Scientist: Which surface does this nanobody cover on its target, a 14-3-3 domain-containing protein from Euphyllophyta? Here are the sequences.

Target: MASSTKERENFVYTAKLAEQAERYEEMVDAMKNVAKLNVELTVEERNLLSVGYKNVVGARRASWRILSSIEQKEESKGNDVSVKRIKEYRNKVESELSNICTDIMTVIDEHLIPSCSGGEPSVFFYKMKGDYYRYLAEFKSGDERKEAADQSMKAYQVFFYLFVCFEAS

Starting nanobody: QVQLVESGGGLVQAGGSLRLSCGASGTSLIIYLMGWYRQASGKQRELVASILYLGKTVYADSVKGRFTISRDNAKNTVYLQMNSLKPEDTAVYYCKASIIEYDDVLDYWGQGTQVTVSS

The predicted pose of the binder on its target:
């Protein structure tokens, strides 16, 4: 028990250093190790986790928008070879986006929500689930986009319900 | 921009009923979390009732069984039916619409309508 407290402090310190060094994948890895301890996160730890993932996913969301814009431009010019090359690269970025979103939603479902005593911490994580399902919907199409949008809506409804329930009490 | 307009407030005797309405211009309320809040003189604003976009409702304990929140999507309007009114229900009642846009929760408030319950 005492060693897990020291271990936790070390991970949090690593996450803070990684943030300052702009090494966001390592920041995320450190905060995932905190989550895997299956303890209720503090406000600071939740924010570090959120900042880490927001930066990791944000970089890919920005790349995706740029590549999508370039793809549309080349398509309007009829440059089929360029469009194919851009699409292949965009697909690589989309794969990374899918992995990041699935990763955080898995961490939330398996470690974070189960370790909440309820209240504000669980509200935070249901909002996160809504956000990352929404990010999936930004680049998915067809049935996958609809499913992601539906899951985002469901997560946000849980978020609002919990939030309103606390206001009512 | 969402603009909310409350109506239906007024003076009513204890035991009476009022129906508050909240309408919107500029957007459809169907995708919003809608709520009624009230603020009595000298007190903090408190939640009265809320209705989620899938129809689930939440009530403060002090009004449960007496007040009913409902939504009419065709009229783009949310209602608060207030029955068995008590003097302690006297307050300014506000309509609130909440939505998540981008990464933020955005709240829009009406200007409020006065409800006064006399004994």
């Amino acid at each position: 028990m005492a060693s897990s407290t020291k271990e936790r402090e070390n991970f949090v310190y690593t996450a803070k250093l990684a943030e300052q060094a702009e090494r966001y994948e390592e920041m995320v890895d450190a905060m995932k190790n905190v989550a895997k301890l299956n303890v209720e996160l503090t406000v600071e730890e939740r924010n570090l986790l959120s900042v880490g993932y927001k930066n990791v996913v944000g970089a890919r969301r920005a790349s995706w928008r740029i590549l999508s814009s370039i793809e549309q431009k080349e398509e309007s010019k009829g440059n089929d070879v360029s469009v194919k090359r851009i699409k292949e690269y965009r697909n690589k970025v989309e794969s990374e986006l899918s992995n990041i979103c699935t990763d955080i939603m898995t961490v939330i479902d398996e470690h974070l929500i189960p370790s909440c005593s309820g209240g504000e911490p669980s509200v935070f994580f249901y909002k996160m689930k809504g956000d990352y399902y929404r990010y999936l919907a930004e680049f998915k199409s067809g049935d996958e986009r609809k499913e992601a949008a539906d899951q985002s809506m469901k997560a946000y409804q849980v978020f609002f319900y919990l939030f309103v329930c606390f206001e009512a009490s | 921009q969402v603009q909310l307009v409350e109506s239906g407030g007024g003076l009513v005797q204890a035991g009476g009923s009022l129906r508050l309405s909240c309408g919107a211009s500029g957007t459809s309320l169907i995708i919003y979390l809608m709520g009624w809040y009230r603020q009595a003189s000298g007190k903090q604003r408190e939640l009265v009732a809320s209705i989620l976009y899938l129809g689930k409702t939440v009530y403060a304990d002090s009004v449960k069984g007496r007040f009913t929140i409902s939504r009419d999507n065709a009229k783009n309007t949310v209602y608060l039916q207030m029955n068995s009114l008590k003097p302690e229900d006297t307050a300014v009642y506000y309509c609130k619409a909440s939505i998540i846009e981008y990464d933020d929760v955005l709240d829009y408030w009406g200007q409020g309508t006065q409800v006064t319950v006399s004994s």

Colleague: A helical surface with an aromatic, greasy stretch and a cluster of charged and polar side chains. Every structure and binding outcome here is computed, not measured. Numbering is sequential along each chain, with no antibody scheme. Each variant is compared with the template, meaning the best design so far.

Scientist: What does the nanobody mutation L33E do in CDR1?

Colleague: It is predicted to impair binding. L33 rests against the target's F160 and V164, and the variant has no reliable pose. A charge probably suits that hydrophobic patch poorly.

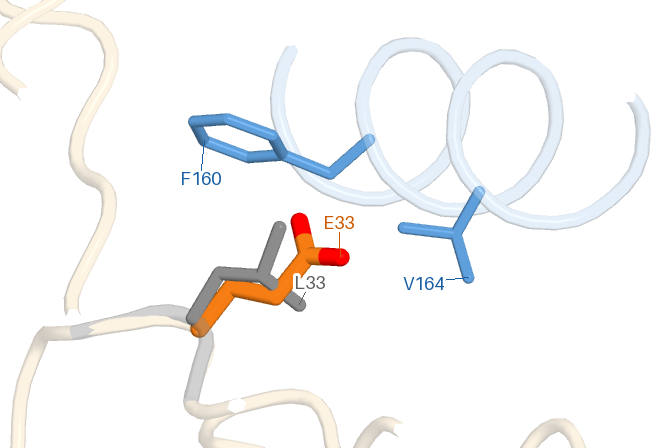
L33E overlaid on the template's pose near F160 and V164, with the old side chain gray, the new one orange and target residues blue. In every panel, a dashed line is a polar contact in that particular model; only those that persist from model to model count as bonds in the text.

Scientist: And S50L in CDR2?

Colleague: Computed binding goes down sharply. The small serine sits against the target's V164. With leucine the nanobody cannot be placed confidently, perhaps for lack of room.

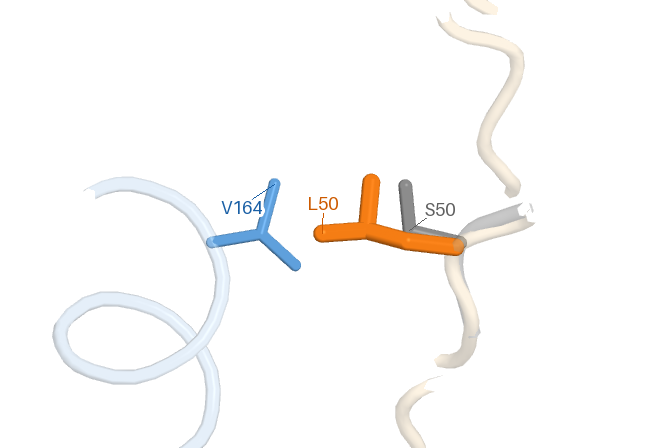
S50L overlaid on the template's pose near the target's V164.

Scientist: What about L52H, in the same loop?

Colleague: It is expected to hurt. L52 lies against the target's Q157 and Y161, while histidine leaves the pose uncertain. A polar ring may fit there less well.

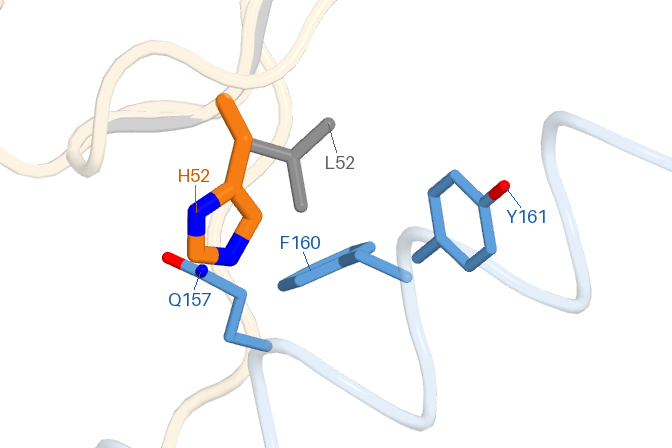
L52H overlaid on the template's pose near the target's Q157, F160 and Y161.

Scientist: How does I99N fare in CDR3?

Colleague: It is computed to be strongly unfavorable. I99 only grazes the target's F160, which hardly explains why no dependable pose emerges. Isoleucine may support the loop's shape.

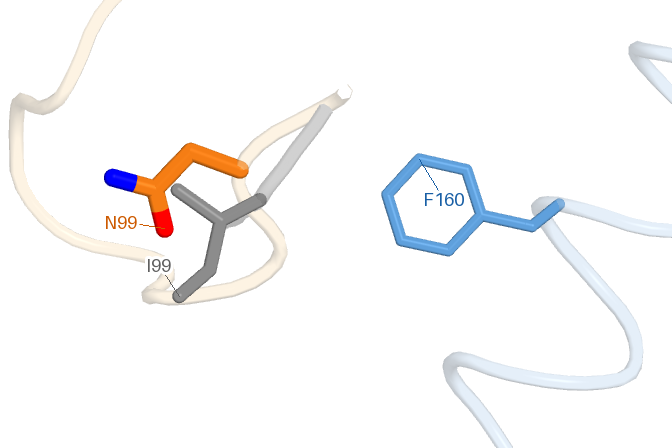
I99N overlaid on the template's pose near the target's F160.

Scientist: And K96N, at the base of CDR3?

Colleague: It is expected to reduce affinity greatly. K96 just reaches the target's E167, and the variant's placement is unreliable. Losing a positive charge near that glutamate could matter, though the contact is slim.

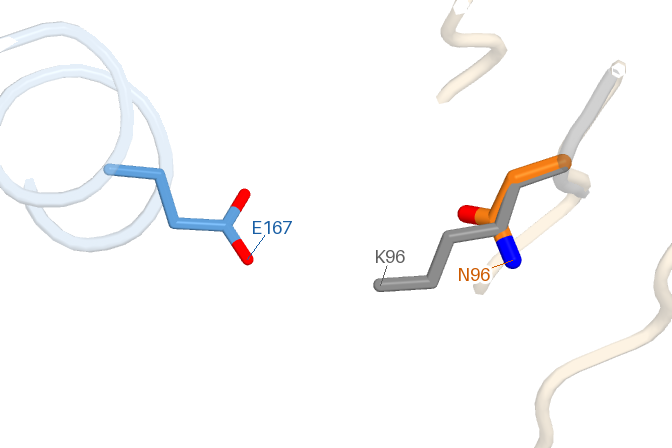
K96N overlaid on the template's pose near the target's E167.

Scientist: What happens with L54K in CDR2?

Colleague: Computed binding goes up, so this becomes the template. Both residues lean on the target's Q157, leaving the gain unexplained by contacts. Lysine may suit a polar neighbor while still offering a long chain for packing.

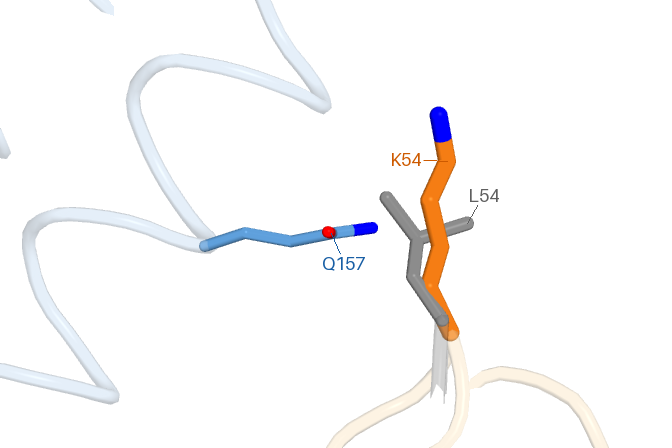
L54K beside the target's Q157.

Scientist: And D103K in CDR3?

Colleague: It is predicted to impair binding severely. Although near the target's negative D131, D103 makes a salt bridge to R134, a hydrogen bond to Y135 and a backbone hydrogen bond with K127. Lysine yields no trustworthy pose, plausibly because the nearby positive charges repel it.

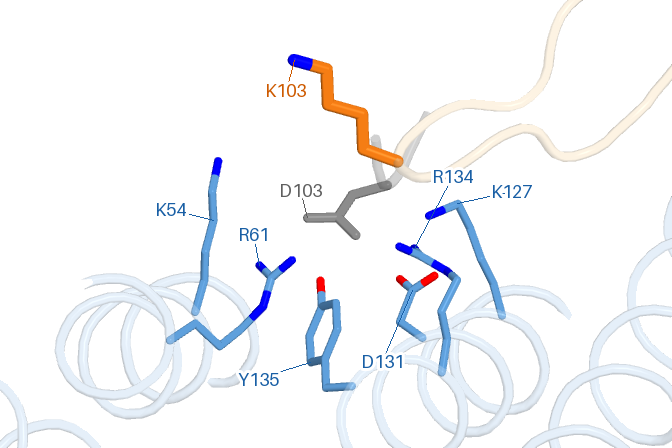
D103K among the target's K54, R61, K127, D131, R134 and Y135.

Scientist: What does Y53T do in CDR2?

Colleague: It is expected to enhance affinity, and joins L54K in the template. Tyrosine lies against the target's M153 and Q157, whereas threonine only brushes Q157. Elsewhere, D103 gains a salt bridge to the target's own K54, which may outweigh the lost packing.

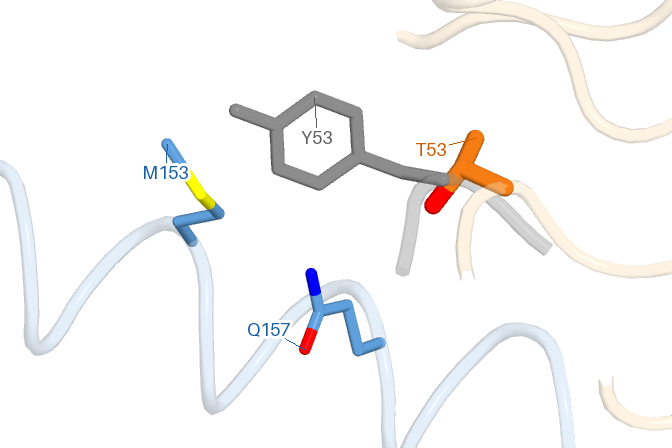
Y53T beside the target's M153 and Q157.

Scientist: How about S98D in CDR3?

Colleague: Computed binding drops steeply. Serine lightly touches the target's F160, and aspartate gives no credible pose. A carboxylate beside that ring probably sheds water without finding a partner.

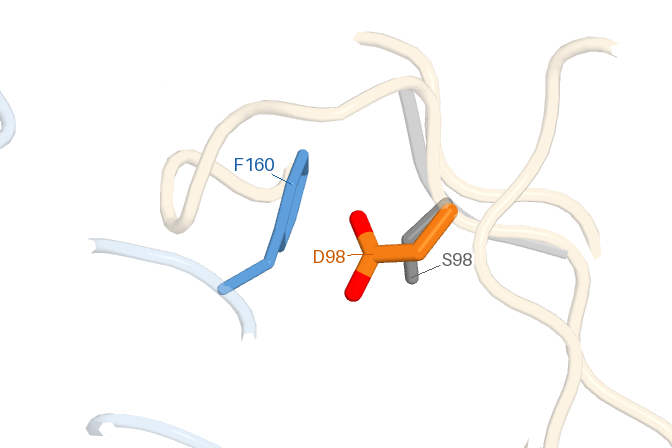
S98D overlaid on the template's pose near the target's F160.

Scientist: And Y59S in CDR2?

Colleague: Predicted binding is about the same, so the template stays. Either residue only skims the target's A168, suggesting the ring adds little. T53 gains a hydrogen bond to the target's Q157, without evident benefit.

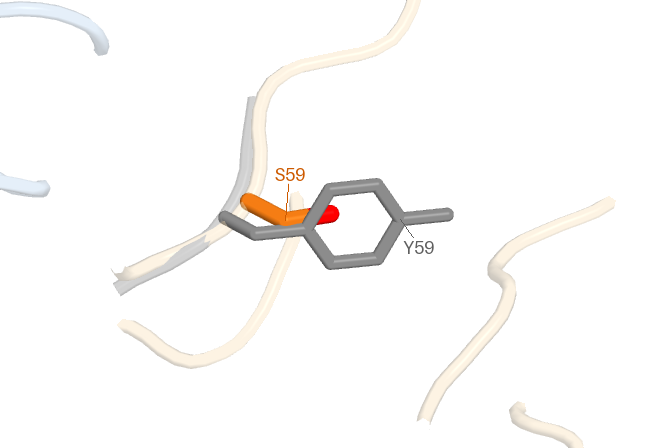
Y59S, with no target residue close enough to be drawn.

Scientist: What about K56R in CDR2 with I99L and Y102H in CDR3?

Colleague: Together they are computed to be highly unfavorable. In the template, K56 rests on the target's Y161, I99 grazes F160, and Y102 has a backbone hydrogen bond with R134. The variant lacks a reliable pose, and no single mutation can be blamed.

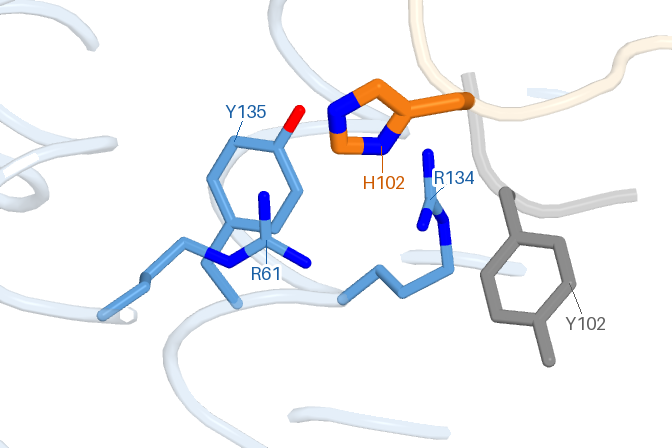
Y102H near the target's R61, R134 and Y135.

Scientist: And V58D, Y59V and D103N together?

Colleague: They are expected to hurt badly. V58 nestles against the target's Y161, V164 and C165, Y59 skims A168, and D103 pairs with the target's K54 and R134. The pose becomes uncertain. Burying a charge at 58 and removing one at 103 are both plausible causes.

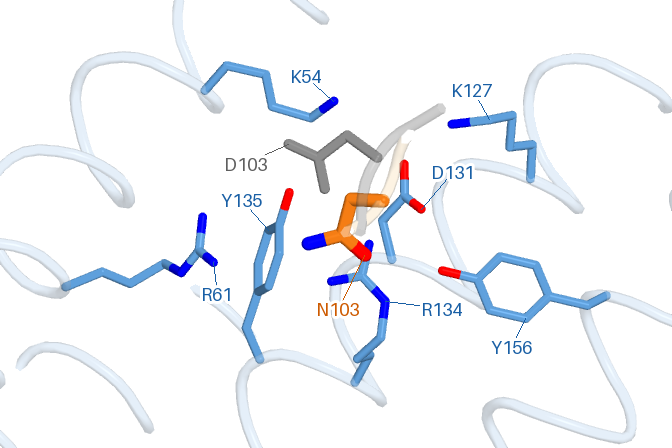
D103N overlaid on the template's pose near the target's K54, K127, R134 and Y135.

Scientist: How do K96N, S98L and D103W fare?

Colleague: The set is predicted to impair binding. N96 loses the faint contact with the target's E167, while L98 settles against F160 and F163. W103 keeps the backbone bond with K127 and lies against the target's K54, V57 and Y135, but forfeits the salt bridges. The nanobody's I30 and Y32 gain contacts, while L47, S50 and V58 lose some. The added packing apparently cannot cover the losses.

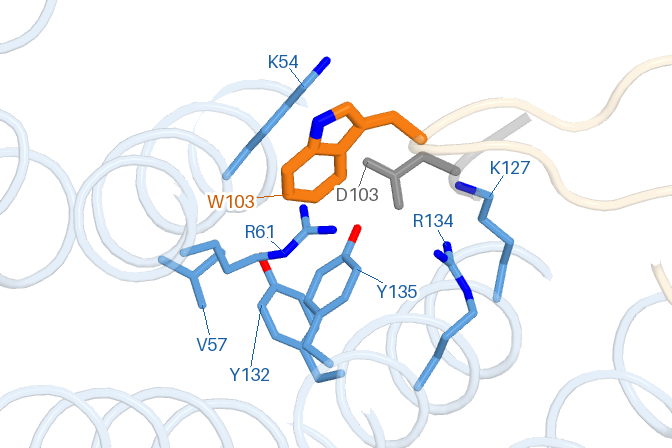
D103W near the target's K54, V57, K127, R134 and Y135.

Scientist: What about S50L on the current template?

Colleague: Again it is expected to reduce affinity greatly. Serine's contact with the target's V164 gives way to an uncertain pose, consistent with a cramped site.

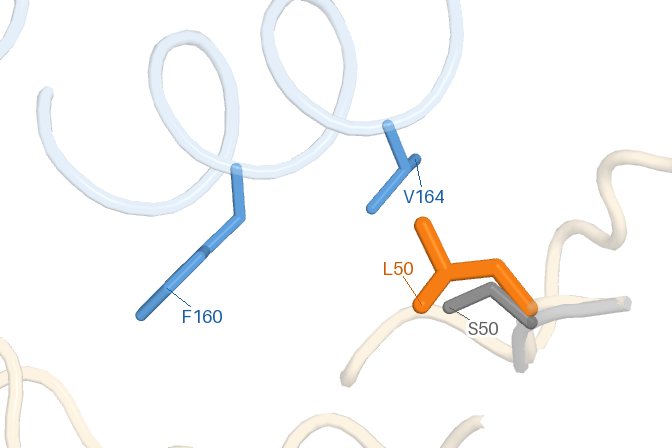
S50L overlaid on the template's pose near the target's F160 and V164.

Scientist: And S28T in CDR1 with T53Y and K56R?

Colleague: This combination is predicted to improve binding and becomes the template. Neither residue at 28 holds a target contact. The restored Y53 meets the target's M153 and makes a backbone hydrogen bond with Q157. R56 keeps lysine's packing against Y161 and adds a hydrogen bond to it. The nanobody's I30 and Y32 reach M153, and Y32 also reaches Y156, though I100 leaves F159. The credit cannot be divided, especially since threonine was favored at 53 earlier.

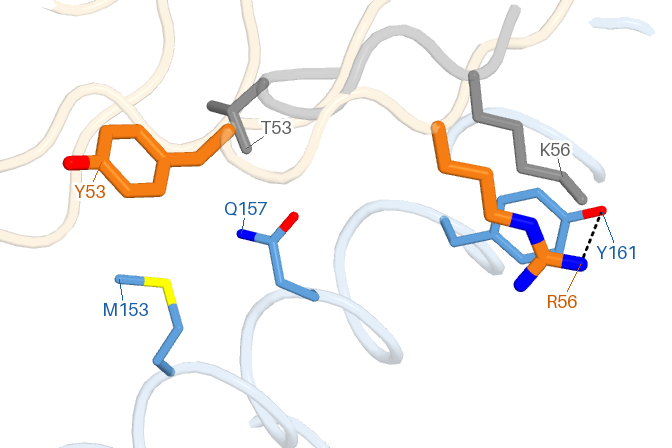
K56R and T53Y beside the target's M153, Q157 and Y161.

Scientist: What do L33W, V58W and Y102P do?

Colleague: Computed binding falls a long way, and no dependable pose remains. L33 and V58 both contact the target's V164, where tryptophans may be too bulky. Proline could also disturb the backbone bond between Y102 and the target's R134. These effects cannot be separated.

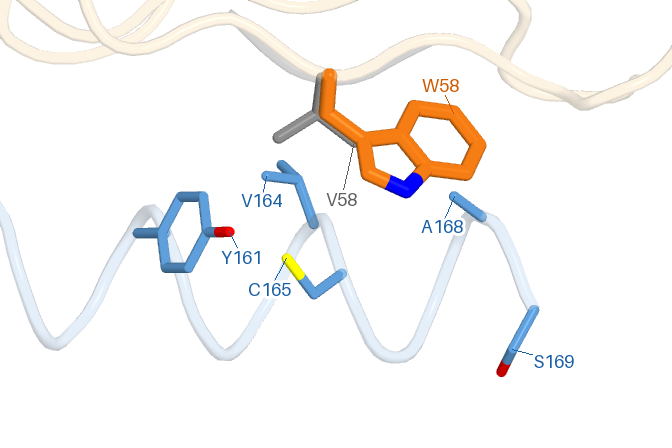
V58W overlaid on the template's pose near the target's Y161, V164 and C165.

Scientist: And K54G in the nanobody's CDR2?

Colleague: It is computed to be very unfavorable. Lysine lies along the target's Q157, which glycine scarcely reaches. I30 and Y32 lose M153, and Y32 loses Y156, although I100 regains F159. A side chain at 54 may help hold the neighboring loops in place.

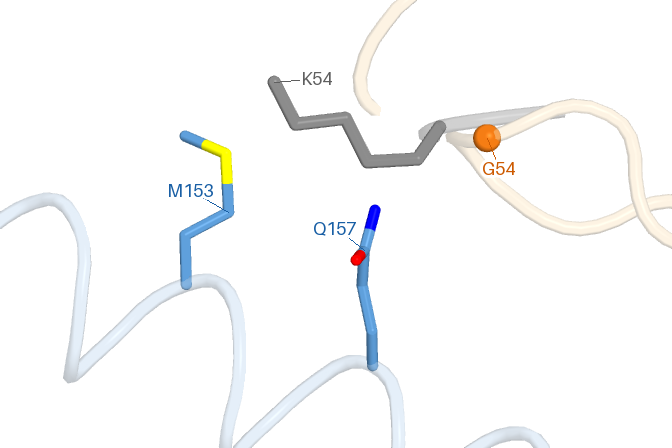
K54G near the target's M153 and Q157.

Scientist: What about Y32P, S50G and Y102L, across the three loops?

Colleague: Computed binding is essentially unchanged, so they are not kept. P32 retains contact with the target's F160 and trades M153 and Y156 for a backbone hydrogen bond with Q157. G50 loses V164, L102 loses the bond with R134, and D103 gains packing against Y135. Gains and losses may cancel.

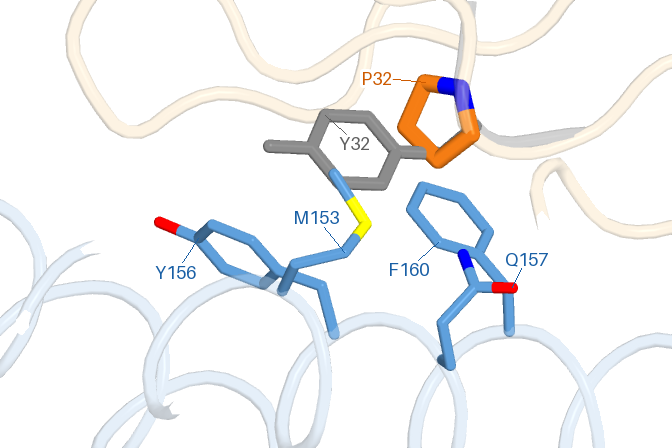
Y32P near the target's M153, Y156, Q157 and F160.

Scientist: Which design comes out best overall?

Colleague: The one carrying S28T, L54K and K56R, with tyrosine back at 53. Its modelled interface is confident, and it is predicted to bind far better than the start.

Final nanobody: QVQLVESGGGLVQAGGSLRLSCGASGTTLIIYLMGWYRQASGKQRELVASILYKGRTVYADSVKGRFTISRDNAKNTVYLQMNSLKPEDTAVYYCKASIIEYDDVLDYWGQGTQVTVSS

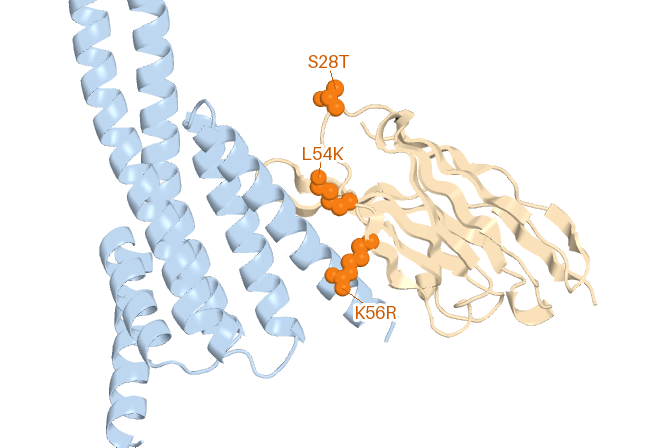
The final complex, with the target pale blue, the nanobody pale orange and side chains that differ from the start as orange spheres.

Scientist: So what does this target want from a binder?

Colleague: The predictions favor hydrophobic cover for the target's Y156, F159, F160, Y161 and V164, supplied by the nanobody's L33, L52, V58, I100 and V105. Framework residues Y37 and L47 meet the target's E167. The predictions also favor a small residue at nanobody position 50, lysine at 54 beside the target's Q157, and aspartate at 103 facing R134 and Y135. Y53 and R56 add hydrogen bonds, but their joint support comes from a combined change.

They disfavor negative charges at 33 and 98, histidine at 52, leucine at 50, glycine at 54 and lysine at 103. K96 and I99 are best kept too, since replacing either with asparagine is predicted to be costly despite their light contacts.